Q: The target is a WYL domain-containing protein from Chromatiaceae, possibly one domain of it: MQKYRWEKMKKLQKRICSIPYYRREQYDLLREASIDKETFSISYEEMMAITESTHRDMESKGFHVVRVYVDIYELLEWATSLSISLNPESRTKFAMEKLKELIFSKSVTVCN
The binder is a nanobody, and this is the sequence it starts from: EVQLVESGGGLVQAGGSLRLSCVASGITVESYVMAWYRQPPGNERDWVATIFRSFTSYADSVKGRFTVSRDNAKNTLYLQMNSLEPEDTATYYCWDLRNNIWGQGTLVTVSS

Computed backbone of the complex, before any changes:
């Protein structure tokens, strides 16, 4: 049962956080759809290098980091269904909601 | 300045069809994430459909009955509504995700 596995993880007192991982083939579409275009002015490779560095940093601080792979079309449906613009806050919220669905946890935090 | 103007609403009998238009200025509907919403009398706005490039998505309640499309030459977004039901009665709005701009709305009334 996935519920009891989650309770086991809580007993270990690890903090769980999510990091959004983007797909190479959707990177240009993500830039076009987002209001913060400057965030995506760097190359996909540079973005992923920063993301991987953040992943390692959070692990060194004791977090269990979960990669949330973002599909632009799922993100767009989610954002438009809620009348939310695409910006750093909403992309982070999307990743958090996806993680909560996977592990049934309310103690999710944003990986910095 | 971005403006969205909806039109095409009216009174229609259940089972009928209606096409709504949303004329945009200050943006190009071809490259923006656009959506349709509706607000039933006395209720909150509900998402109906999203369009971005070739991607379209629909609320479960309208799938198979409604089709979102655009005419880039007229800079106009359309919502084709078929098999209308009394529950489709609402003021319909178009929305621009990037600028968070709404139109004034067009009323659709579906009678039994």
């Amino acid at each position: 049962m996935q519920k009891y596995r989650w309770e086991k993880m809580k007993k270990l007192q690890k903090r769980i956080c999510s990091i959004p991982y983007y797909r190479r083939e959707q990177y240009d579409l993500l830039r076009e759809a987002s209001i913060d275009k400057e965030t995506f002015s760097i190359s996909y490779e540079e973005m992923m290098a920063i993301t991987e560095s953040t992943h390692r940093d959070m692990e060194s601080k004791g977090f269990h980091v979960v990669r949330v792979y973002v599909d632009i079309y799922e993100l767009l449906e989610w954002a438009t269904s809620l009348s939310i613009s695409l910006n750093p806050e909403s992309r982070t919220k999307f990743a958090m909601e996806k993680l909560k669905e996977l592990i049934f946890s309310k103690s999710v935090t944003v990986c910095n | 300045e971005v403006q969205l103007v909806e039109s095409g609403g009216g009174l229609v009998q259940a089972g009928g069809s209606l096409r709504l238009s949303c004329v945009a200025s200050g943006i190009t509907v071809e490259s923006y994430v656009m959506a349709w919403y509706r607000q039933p009398p006395g209720n909150e706005r509900d998402w109906v459909a999203t369009i971005f490039r070739s991607f379209t998505s629909y609320a479960d309640s309208v799938k198979g009955r409604f089709t979102v499309s655009r005419d880039n030459a007229k800079n106009t977004l359309y919502l084709q509504m078929n098999s209308l039901e009394p529950e489709d009665t609402a003021t319909y709005y178009c929305w621009d995700l990037r600028n968070n701009i709404w139109g004034q709305g067009t009323l659709v009334t579906v009678s039994s």
Where on the target does it sit?

A: It sits on a mostly helical face. The target's L29, E32, A33 and K37 line one side, and its Y73, L76, E77, T80 and S81 the other; S34, I35 and S83 to L86 lie in loops. In the starting model, the binder's CDR2 does much of the work: F52 rests on L29, E32, A33 and L76, R53 forms a salt bridge with E32, and T50 and S57 hydrogen-bond to T80 and E77. Framework residues Y37 and W47 and the CDR3 add further contacts. Both the structures and the binding effects here are calculated; nobody has measured them. Numbers run sequentially along each chain, not by an antibody scheme.

Q: Take T28I and S31N in CDR1 with L97Q in CDR3. Do they disrupt the binder's association with the target?

A: No, association is predicted to be strongly promoted, so all three changes are carried into the parent. L97 touches S85 and hydrogen-bonds to it through its own backbone. Q97 instead uses its side chain to hydrogen-bond to the backbone of A33 and L86, while resting on I35 and S85. A polar side chain plausibly suits these exposed backbone groups better than leucine. Position 28 has no steady contact before or after, and N31 only grazes E32. The three changes come together, so the gain can't be assigned to Q97 alone.

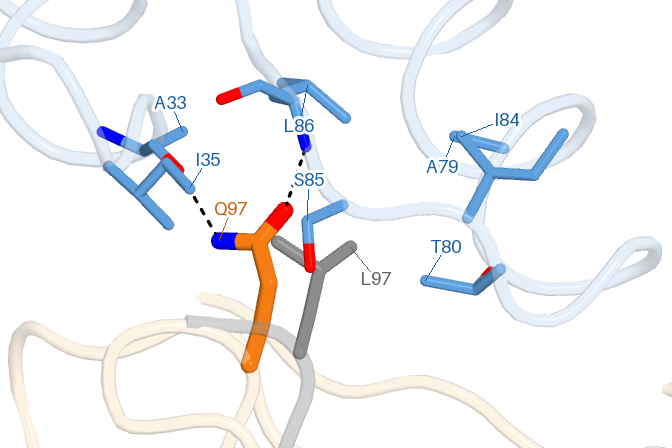
L97Q near the target's A33, I35, S85 and L86, with the old side chain in gray, the new one in orange and the target's residues in blue. Throughout, dashed lines are the polar contacts of just the one model drawn; the discussion ignores those that don't recur across predictions.

Q: Does the V33I, F55H, Q97F variant, with one change in each CDR, represent an improvement in binding to the target?

A: No, a large regression is predicted, and the parent stays. In the parent, V33 sits against A33 and L76, F55 against Y73 and L76, and Q97 holds the backbone of A33 and L86. The variant has no reliable modelled placement, so its new contacts can't be read. One likely factor is that phenylalanine's side chain can't hydrogen-bond as Q97 does, but the three changes aren't separated.

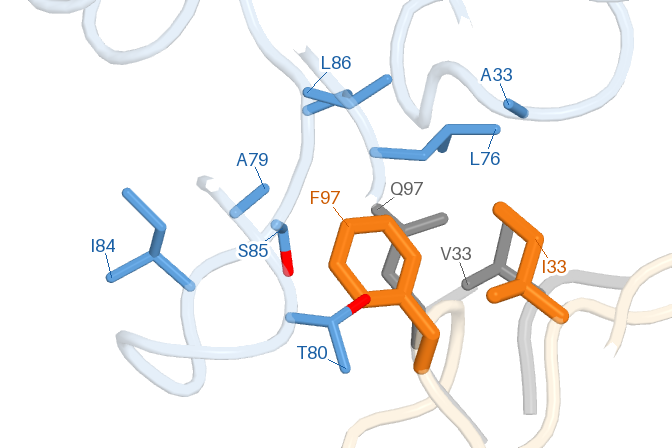
V33I and Q97F near the target's A33, L76, S85 and L86.

Q: If it isn't too much trouble, could you let me know whether S57N with Y58M, both in CDR2, is likely to hurt the interaction with the target?

A: Yes, it likely hurts it, and by a wide margin. S57 hydrogen-bonds to E77 and rests against it; N57 keeps the touch but loses the hydrogen bond. Y58 has only a marginal contact with E77, and M58 has none that lasts. Losing a polar link to E77 may contribute, though the pair leaves each change's share unknown. The parent is unchanged.

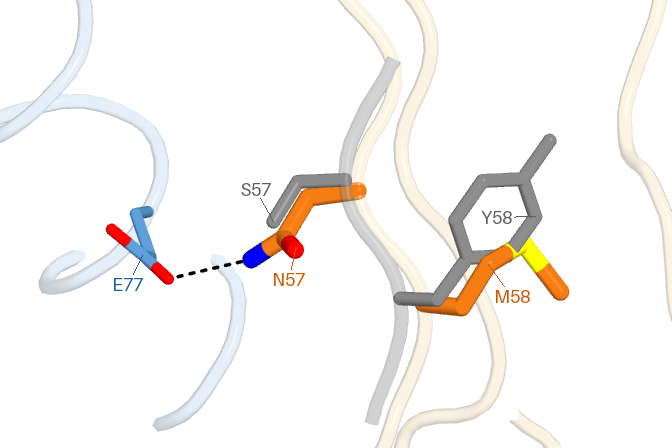
S57N and Y58M beside the target's E77.

Q: Estimate whether Y32H in CDR1 plus R98H in CDR3 improves, impairs, or maintains binding.

A: It likely improves binding, by a clear step, and both changes join the parent. R98 lies against the target's K37, so two positive charges sit close together. H98 leaves K37, hydrogen-bonds through its side chain to the backbone of E32, and rests on A33. Relief from like-charge repulsion is a plausible reason. Position 32 has no steady contact either way, so the contacts point to position 98 without proving its share. Nearby, Y37 gains a hydrogen bond to S83, while Q97 lets go of I35.

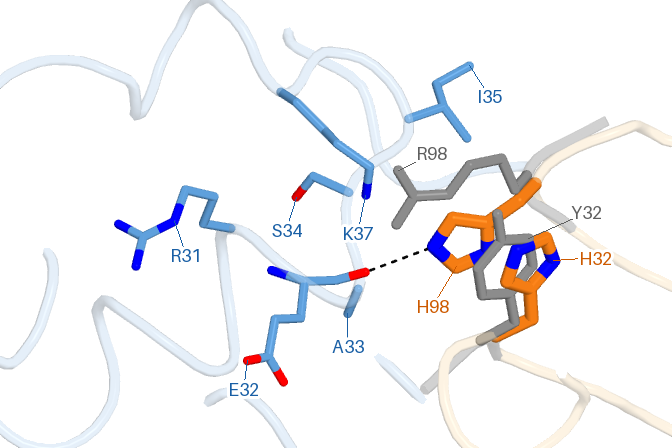
Y32H and R98H near the target's E32, A33, I35 and K37.

Q: I need a binder at least as good as the parent. Does the T50N, F52N variant, changed twice in CDR2, clear that bar?

A: No, it is predicted to fall far short, so the parent stands. T50 hydrogen-bonds to T80, and F52 lies across E32, A33 and L76. The model can't place the variant with any assurance. Asparagine is small and polar, which probably serves poorly where F52 covers A33 and L76, but T50N could also share the blame.

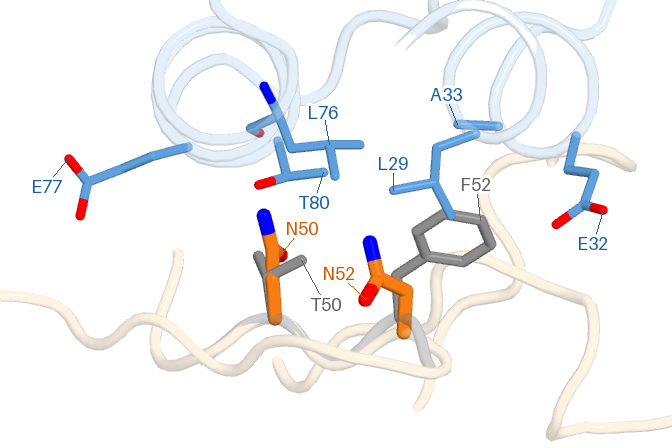
T50N and F52N, laid onto the parent's pose, near the target's E32, A33, L76 and T80.

Q: Does N31F in CDR1 with F52H in CDR2 disrupt the binder's association with the target?

A: Yes, association is predicted to be severely disrupted, and neither change is kept. N31 has only a slight contact with E32, whereas F52 is a main contact with E32, A33 and L76. The variant's pose is too uncertain to show what replaces them. Histidine is still a ring but more polar than phenylalanine, a possible drawback beside A33 and L76. The effect of N31F isn't isolated.

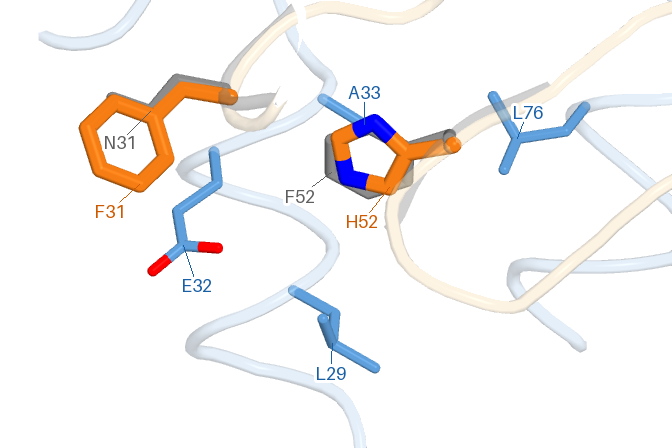
N31F and F52H, laid onto the parent's pose, near the target's L29, E32, A33 and L76.

Q: Does the T50S, R53G, Y58W variant, all within CDR2, represent an improvement in binding to the target?

A: No, a large regression is predicted; the parent remains. S50 preserves both the hydrogen bond to T80 and the contact with it, and W58 touches E77 as lightly as Y58 does. The visible loss is at 53: R53 has a salt bridge with E32, and glycine, with no side chain, has no steady contact. Losing that charge pairing is the likeliest reason the contacts offer. The pose also shifts, and F52 comes away from L76.

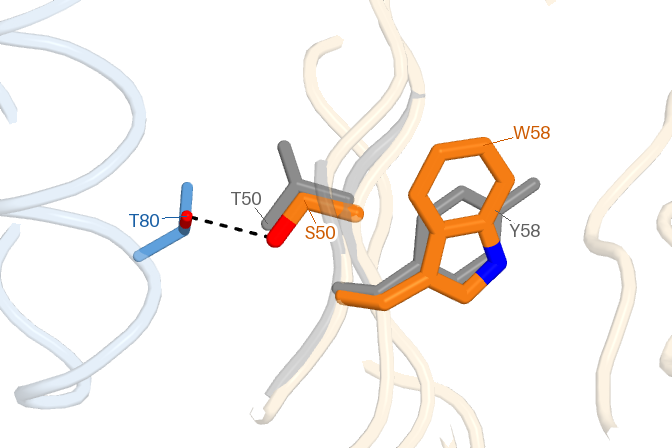
T50S and Y58W, with the target's T80 drawn.

Q: If it isn't too much trouble, could you let me know whether F52H and F55Q, both in CDR2, are likely to hurt the interaction with the target?

A: Yes, they likely hurt it badly, and the parent is kept. F52 covers E32, A33 and L76, while F55 rests on Y73 and L76. Both changes swap a greasy ring for something more polar, which may weaken burial around L76. The model settles on no dependable pose, so this is inferred from what the parent has, not from contacts seen in the variant.

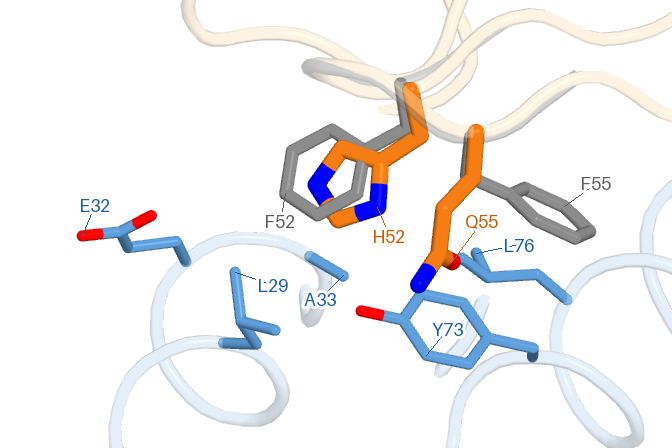
F52H and F55Q, laid onto the parent's pose, near the target's A33, Y73 and L76.

Q: Estimate whether T50I, R53F and S57A, three changes in CDR2, improve, impair, or maintain binding.

A: They likely impair it, and heavily, so the parent doesn't change. I50 gives up the hydrogen bond to T80 but touches L76 and T80. F53 rests on L29 and E32 without the salt bridge that R53 makes. A57 still touches E77 but can't hydrogen-bond to it through its side chain. Three polar or charged links go at once, a plausible reason for the drop, and no single one can be blamed from this variant.

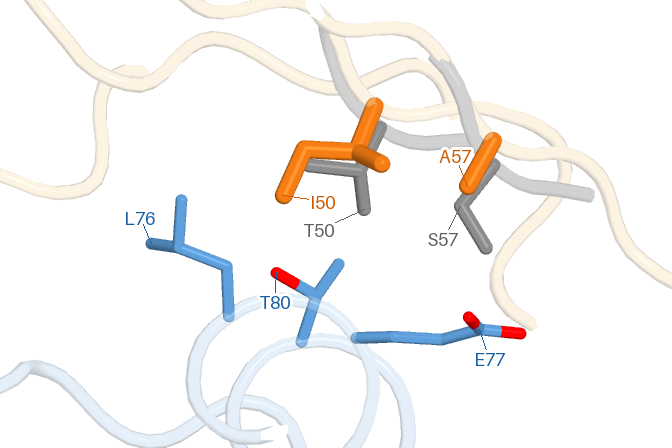
T50I and S57A near the target's L76, E77 and T80.

Q: I need a binder at least as good as the parent. Does the T50I, R53K, S57T variant, at the same three positions, clear that bar?

A: Yes, it is predicted to match it, though not to surpass it, so the parent is retained. I50 again loses the hydrogen bond to T80, now resting on E77 and T80. K53 keeps the salt bridge with E32, and T57 keeps the hydrogen bond to E77. Conserving the charge and the hydroxyl probably explains much of the contrast with the previous variant, which shares T50I. The match holds even though Q97 loses its hydrogen bonds to A33 and L86; new contacts by W95 with I84 and H98 with I35 may compensate.

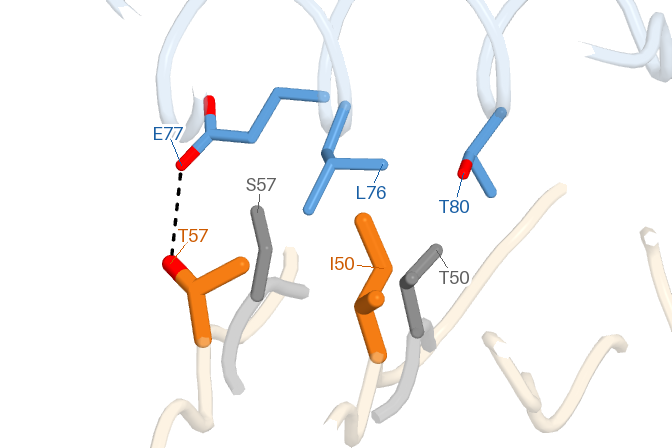
T50I and S57T near the target's L76, E77 and T80.

Q: Does F55Y in CDR2, together with W95N and H98F in CDR3, disrupt the binder's association with the target?

A: Yes, a severe disruption is predicted, and the parent holds. F55 rests on Y73 and L76, W95 on S83, and H98 on A33 while hydrogen-bonding to the backbone of E32. The variant's pose can't be trusted, so the new contacts are unknown. Phenylalanine at 98 can't make that side-chain hydrogen bond, and asparagine lacks tryptophan's broad ring; either could matter, as could F55Y.

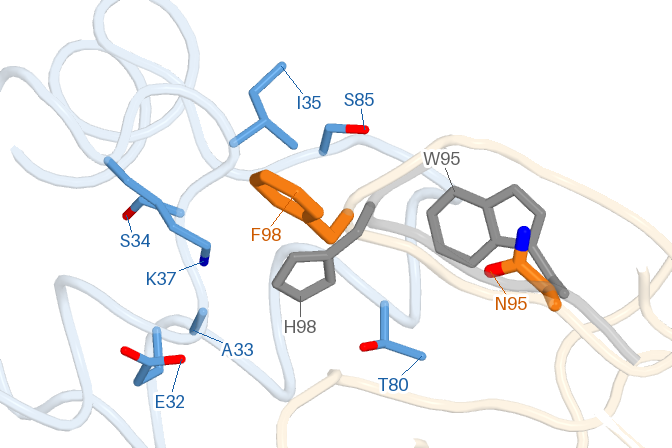
W95N and H98F near the target's E32, A33, K37 and T80.

Q: Does the F52L, F55N, Q97G variant, changed in CDR2 and CDR3, represent an improvement in binding to the target?

A: No, a large regression is predicted, and none of it is carried forward. Here the binder adopts a different pose. L52 meets the target's I50, N55 hydrogen-bonds to the backbone of E38 and T39, and G97 uses its own backbone to hydrogen-bond to T92. The parent's contacts from F52 to A33 and L76, F55 to Y73, and Q97 to A33 and L86 are gone. Removing two aromatic rings and a polar side chain may loosen the original footing.

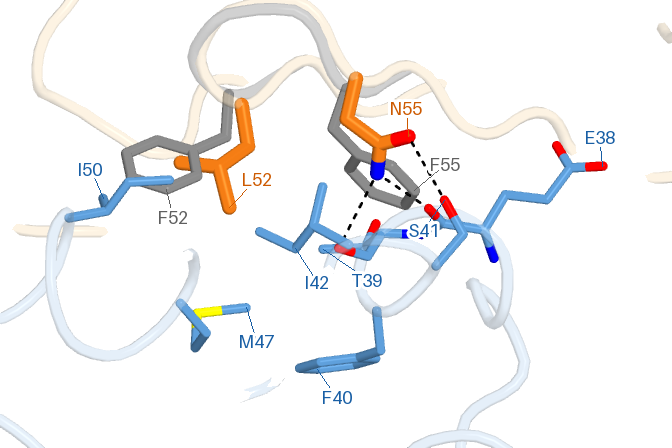
F52L and F55N near the target's E38, T39 and I50, with the old binder laid onto the new pose.

Q: If it isn't too much trouble, could you let me know whether F55I in CDR2 with Q97F and H98D in CDR3 is likely to hurt the interaction with the target?

A: Yes, it likely hurts it a great deal, leaving the parent in place. Q97 and H98 both hydrogen-bond to the target's backbone, at A33 and L86 and at E32, and F55 sits on Y73 and L76. No firm placement emerges for the variant. Aspartate brings a negative charge near E32, a plausible source of repulsion, but the other two changes could weigh as much.

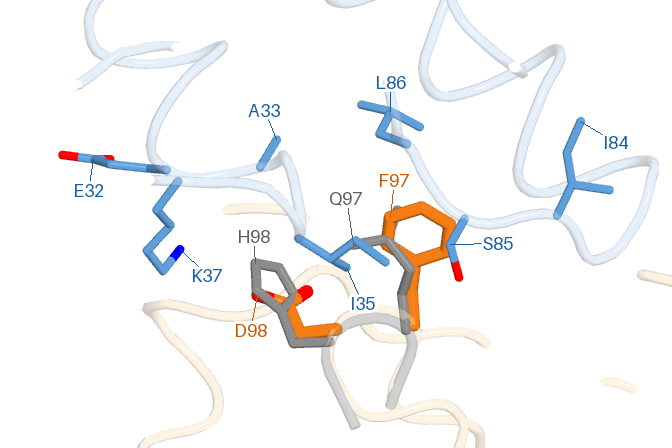
Q97F and H98D, laid onto the parent's pose, near the target's E32, A33, S85 and L86.

Q: Estimate whether F52W, F55P and S57N, all in CDR2, improve, impair, or maintain binding.

A: They likely impair it, again by a large margin, and the parent stays put. They replace F52's contacts with E32, A33 and L76, F55's with Y73 and L76, and S57's hydrogen bond to E77. What takes their place is unclear, because the modelled pose is unreliable. Tryptophan is aromatic but bulkier than phenylalanine, so the space at 52 may be limited; proline at 55 lacks an aromatic ring. The variant doesn't separate these effects.

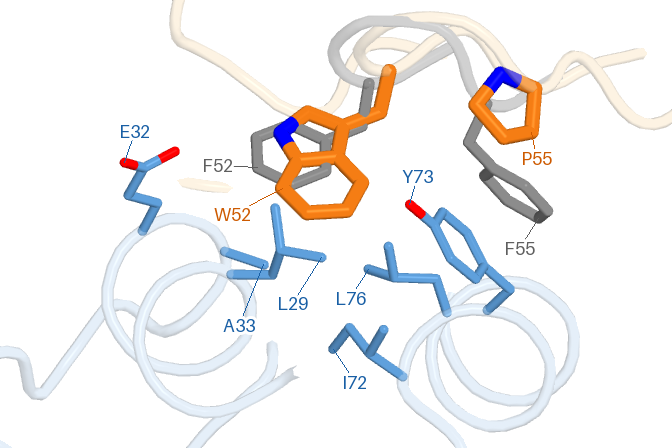
F52W and F55P near the target's A33, Y73 and L76.

Q: I need a binder at least as good as the parent. Does the V33L, T50Y, H98F variant, with one change in each CDR, clear that bar?

A: No, it is predicted to fall far below it, and the parent is untouched. V33 nestles against A33 and L76, T50 hydrogen-bonds to T80, and H98 hydrogen-bonds to the backbone of E32. The variant's position is unresolved. H98F removes a side chain able to make that last bond, one possible cause, but the contacts can't rank it against the other two changes.

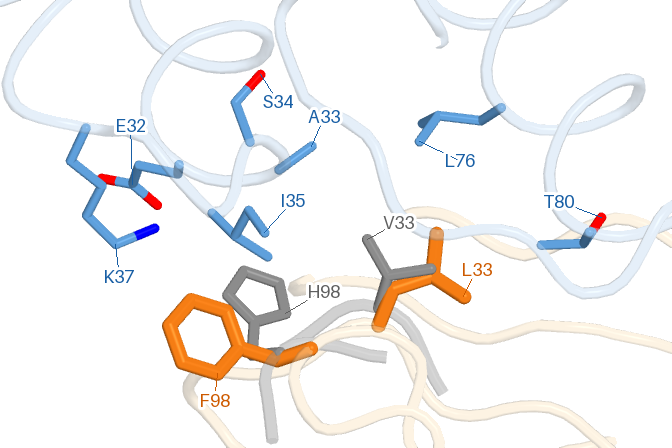
V33L and H98F near the target's E32, A33, K37 and L76.

Q: Does T50Q in CDR2 with W95R in CDR3 disrupt the binder's association with the target?

A: Yes, association is predicted to be greatly disrupted, so the parent carries on. T50 both touches and hydrogen-bonds to T80, and W95 rests on S83. The model offers no credible pose to show where Q50 and R95 go. Exchanging a large aromatic ring for a charged, flexible chain may cost contact at 95, but T50Q isn't ruled out as the cause.

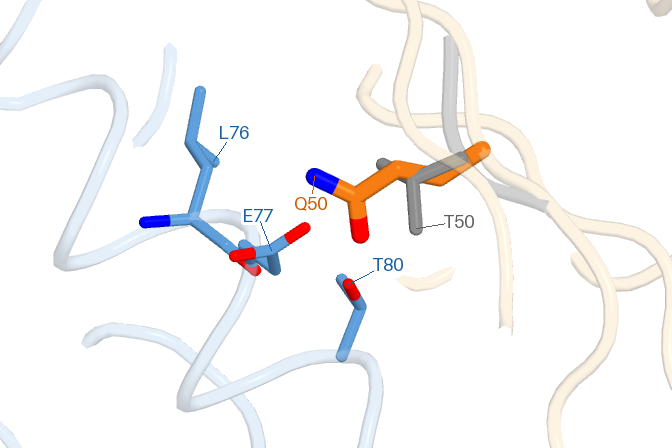
T50Q, laid onto the parent's pose, near the target's L76, E77 and T80.

Q: Which design is best overall, then?

A: The parent that took up Y32H and R98H. It differs from the start by T28I, S31N, Y32H, L97Q and R98H, and is predicted to bind far better than the start. Its modelled interface earns only moderate confidence.
Its sequence: EVQLVESGGGLVQAGGSLRLSCVASGIIVENHVMAWYRQPPGNERDWVATIFRSFTSYADSVKGRFTVSRDNAKNTLYLQMNSLEPEDTATYYCWDQHNNIWGQGTLVTVSS

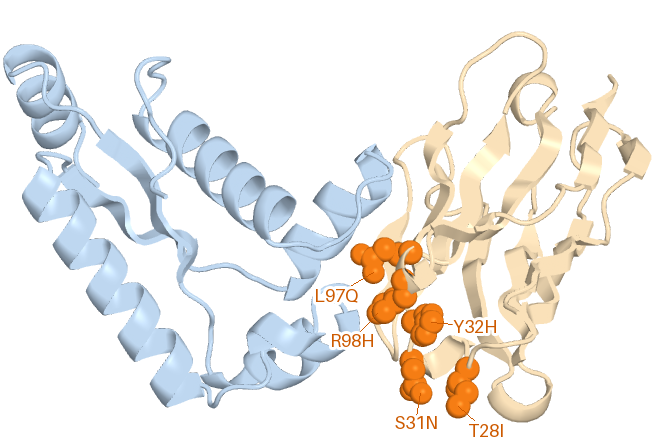
The whole final complex, with the target in pale blue, the binder in pale orange and the side chains that differ from the start as orange spheres.

Q: What does this target want from a binder?

A: The predictions favor a greasy, aromatic centre ringed by specific polar links. At 52 and 55, phenylalanine is the safest choice, covering A33, Y73 and L76; every replacement tried there comes with a large predicted loss, though always alongside other changes. V33 is also best left alone, since isoleucine and leucine appear only in losing combinations.

Around that centre, position 53 wants a positive charge to pair with E32: lysine is tolerated, while glycine and phenylalanine occur in poor variants. Position 57 wants a small hydroxyl side chain facing E77, with serine or threonine preferred over asparagine or alanine. Position 50 is subtler. Its hydrogen bond to T80 seems dispensable, because isoleucine is tolerated when 53 and 57 keep their chemistry, yet asparagine, glutamine and tyrosine appear only in failing sets.

In CDR3, glutamine at 97 and histidine at 98 suit the target's exposed backbone groups, and W95 is worth keeping. Avoid a positive charge at 98 beside K37, a negative one there near E32, and phenylalanine at either 97 or 98. Most of these changes were tested in groups, so treat each lesson as a computed tendency, not a proven rule.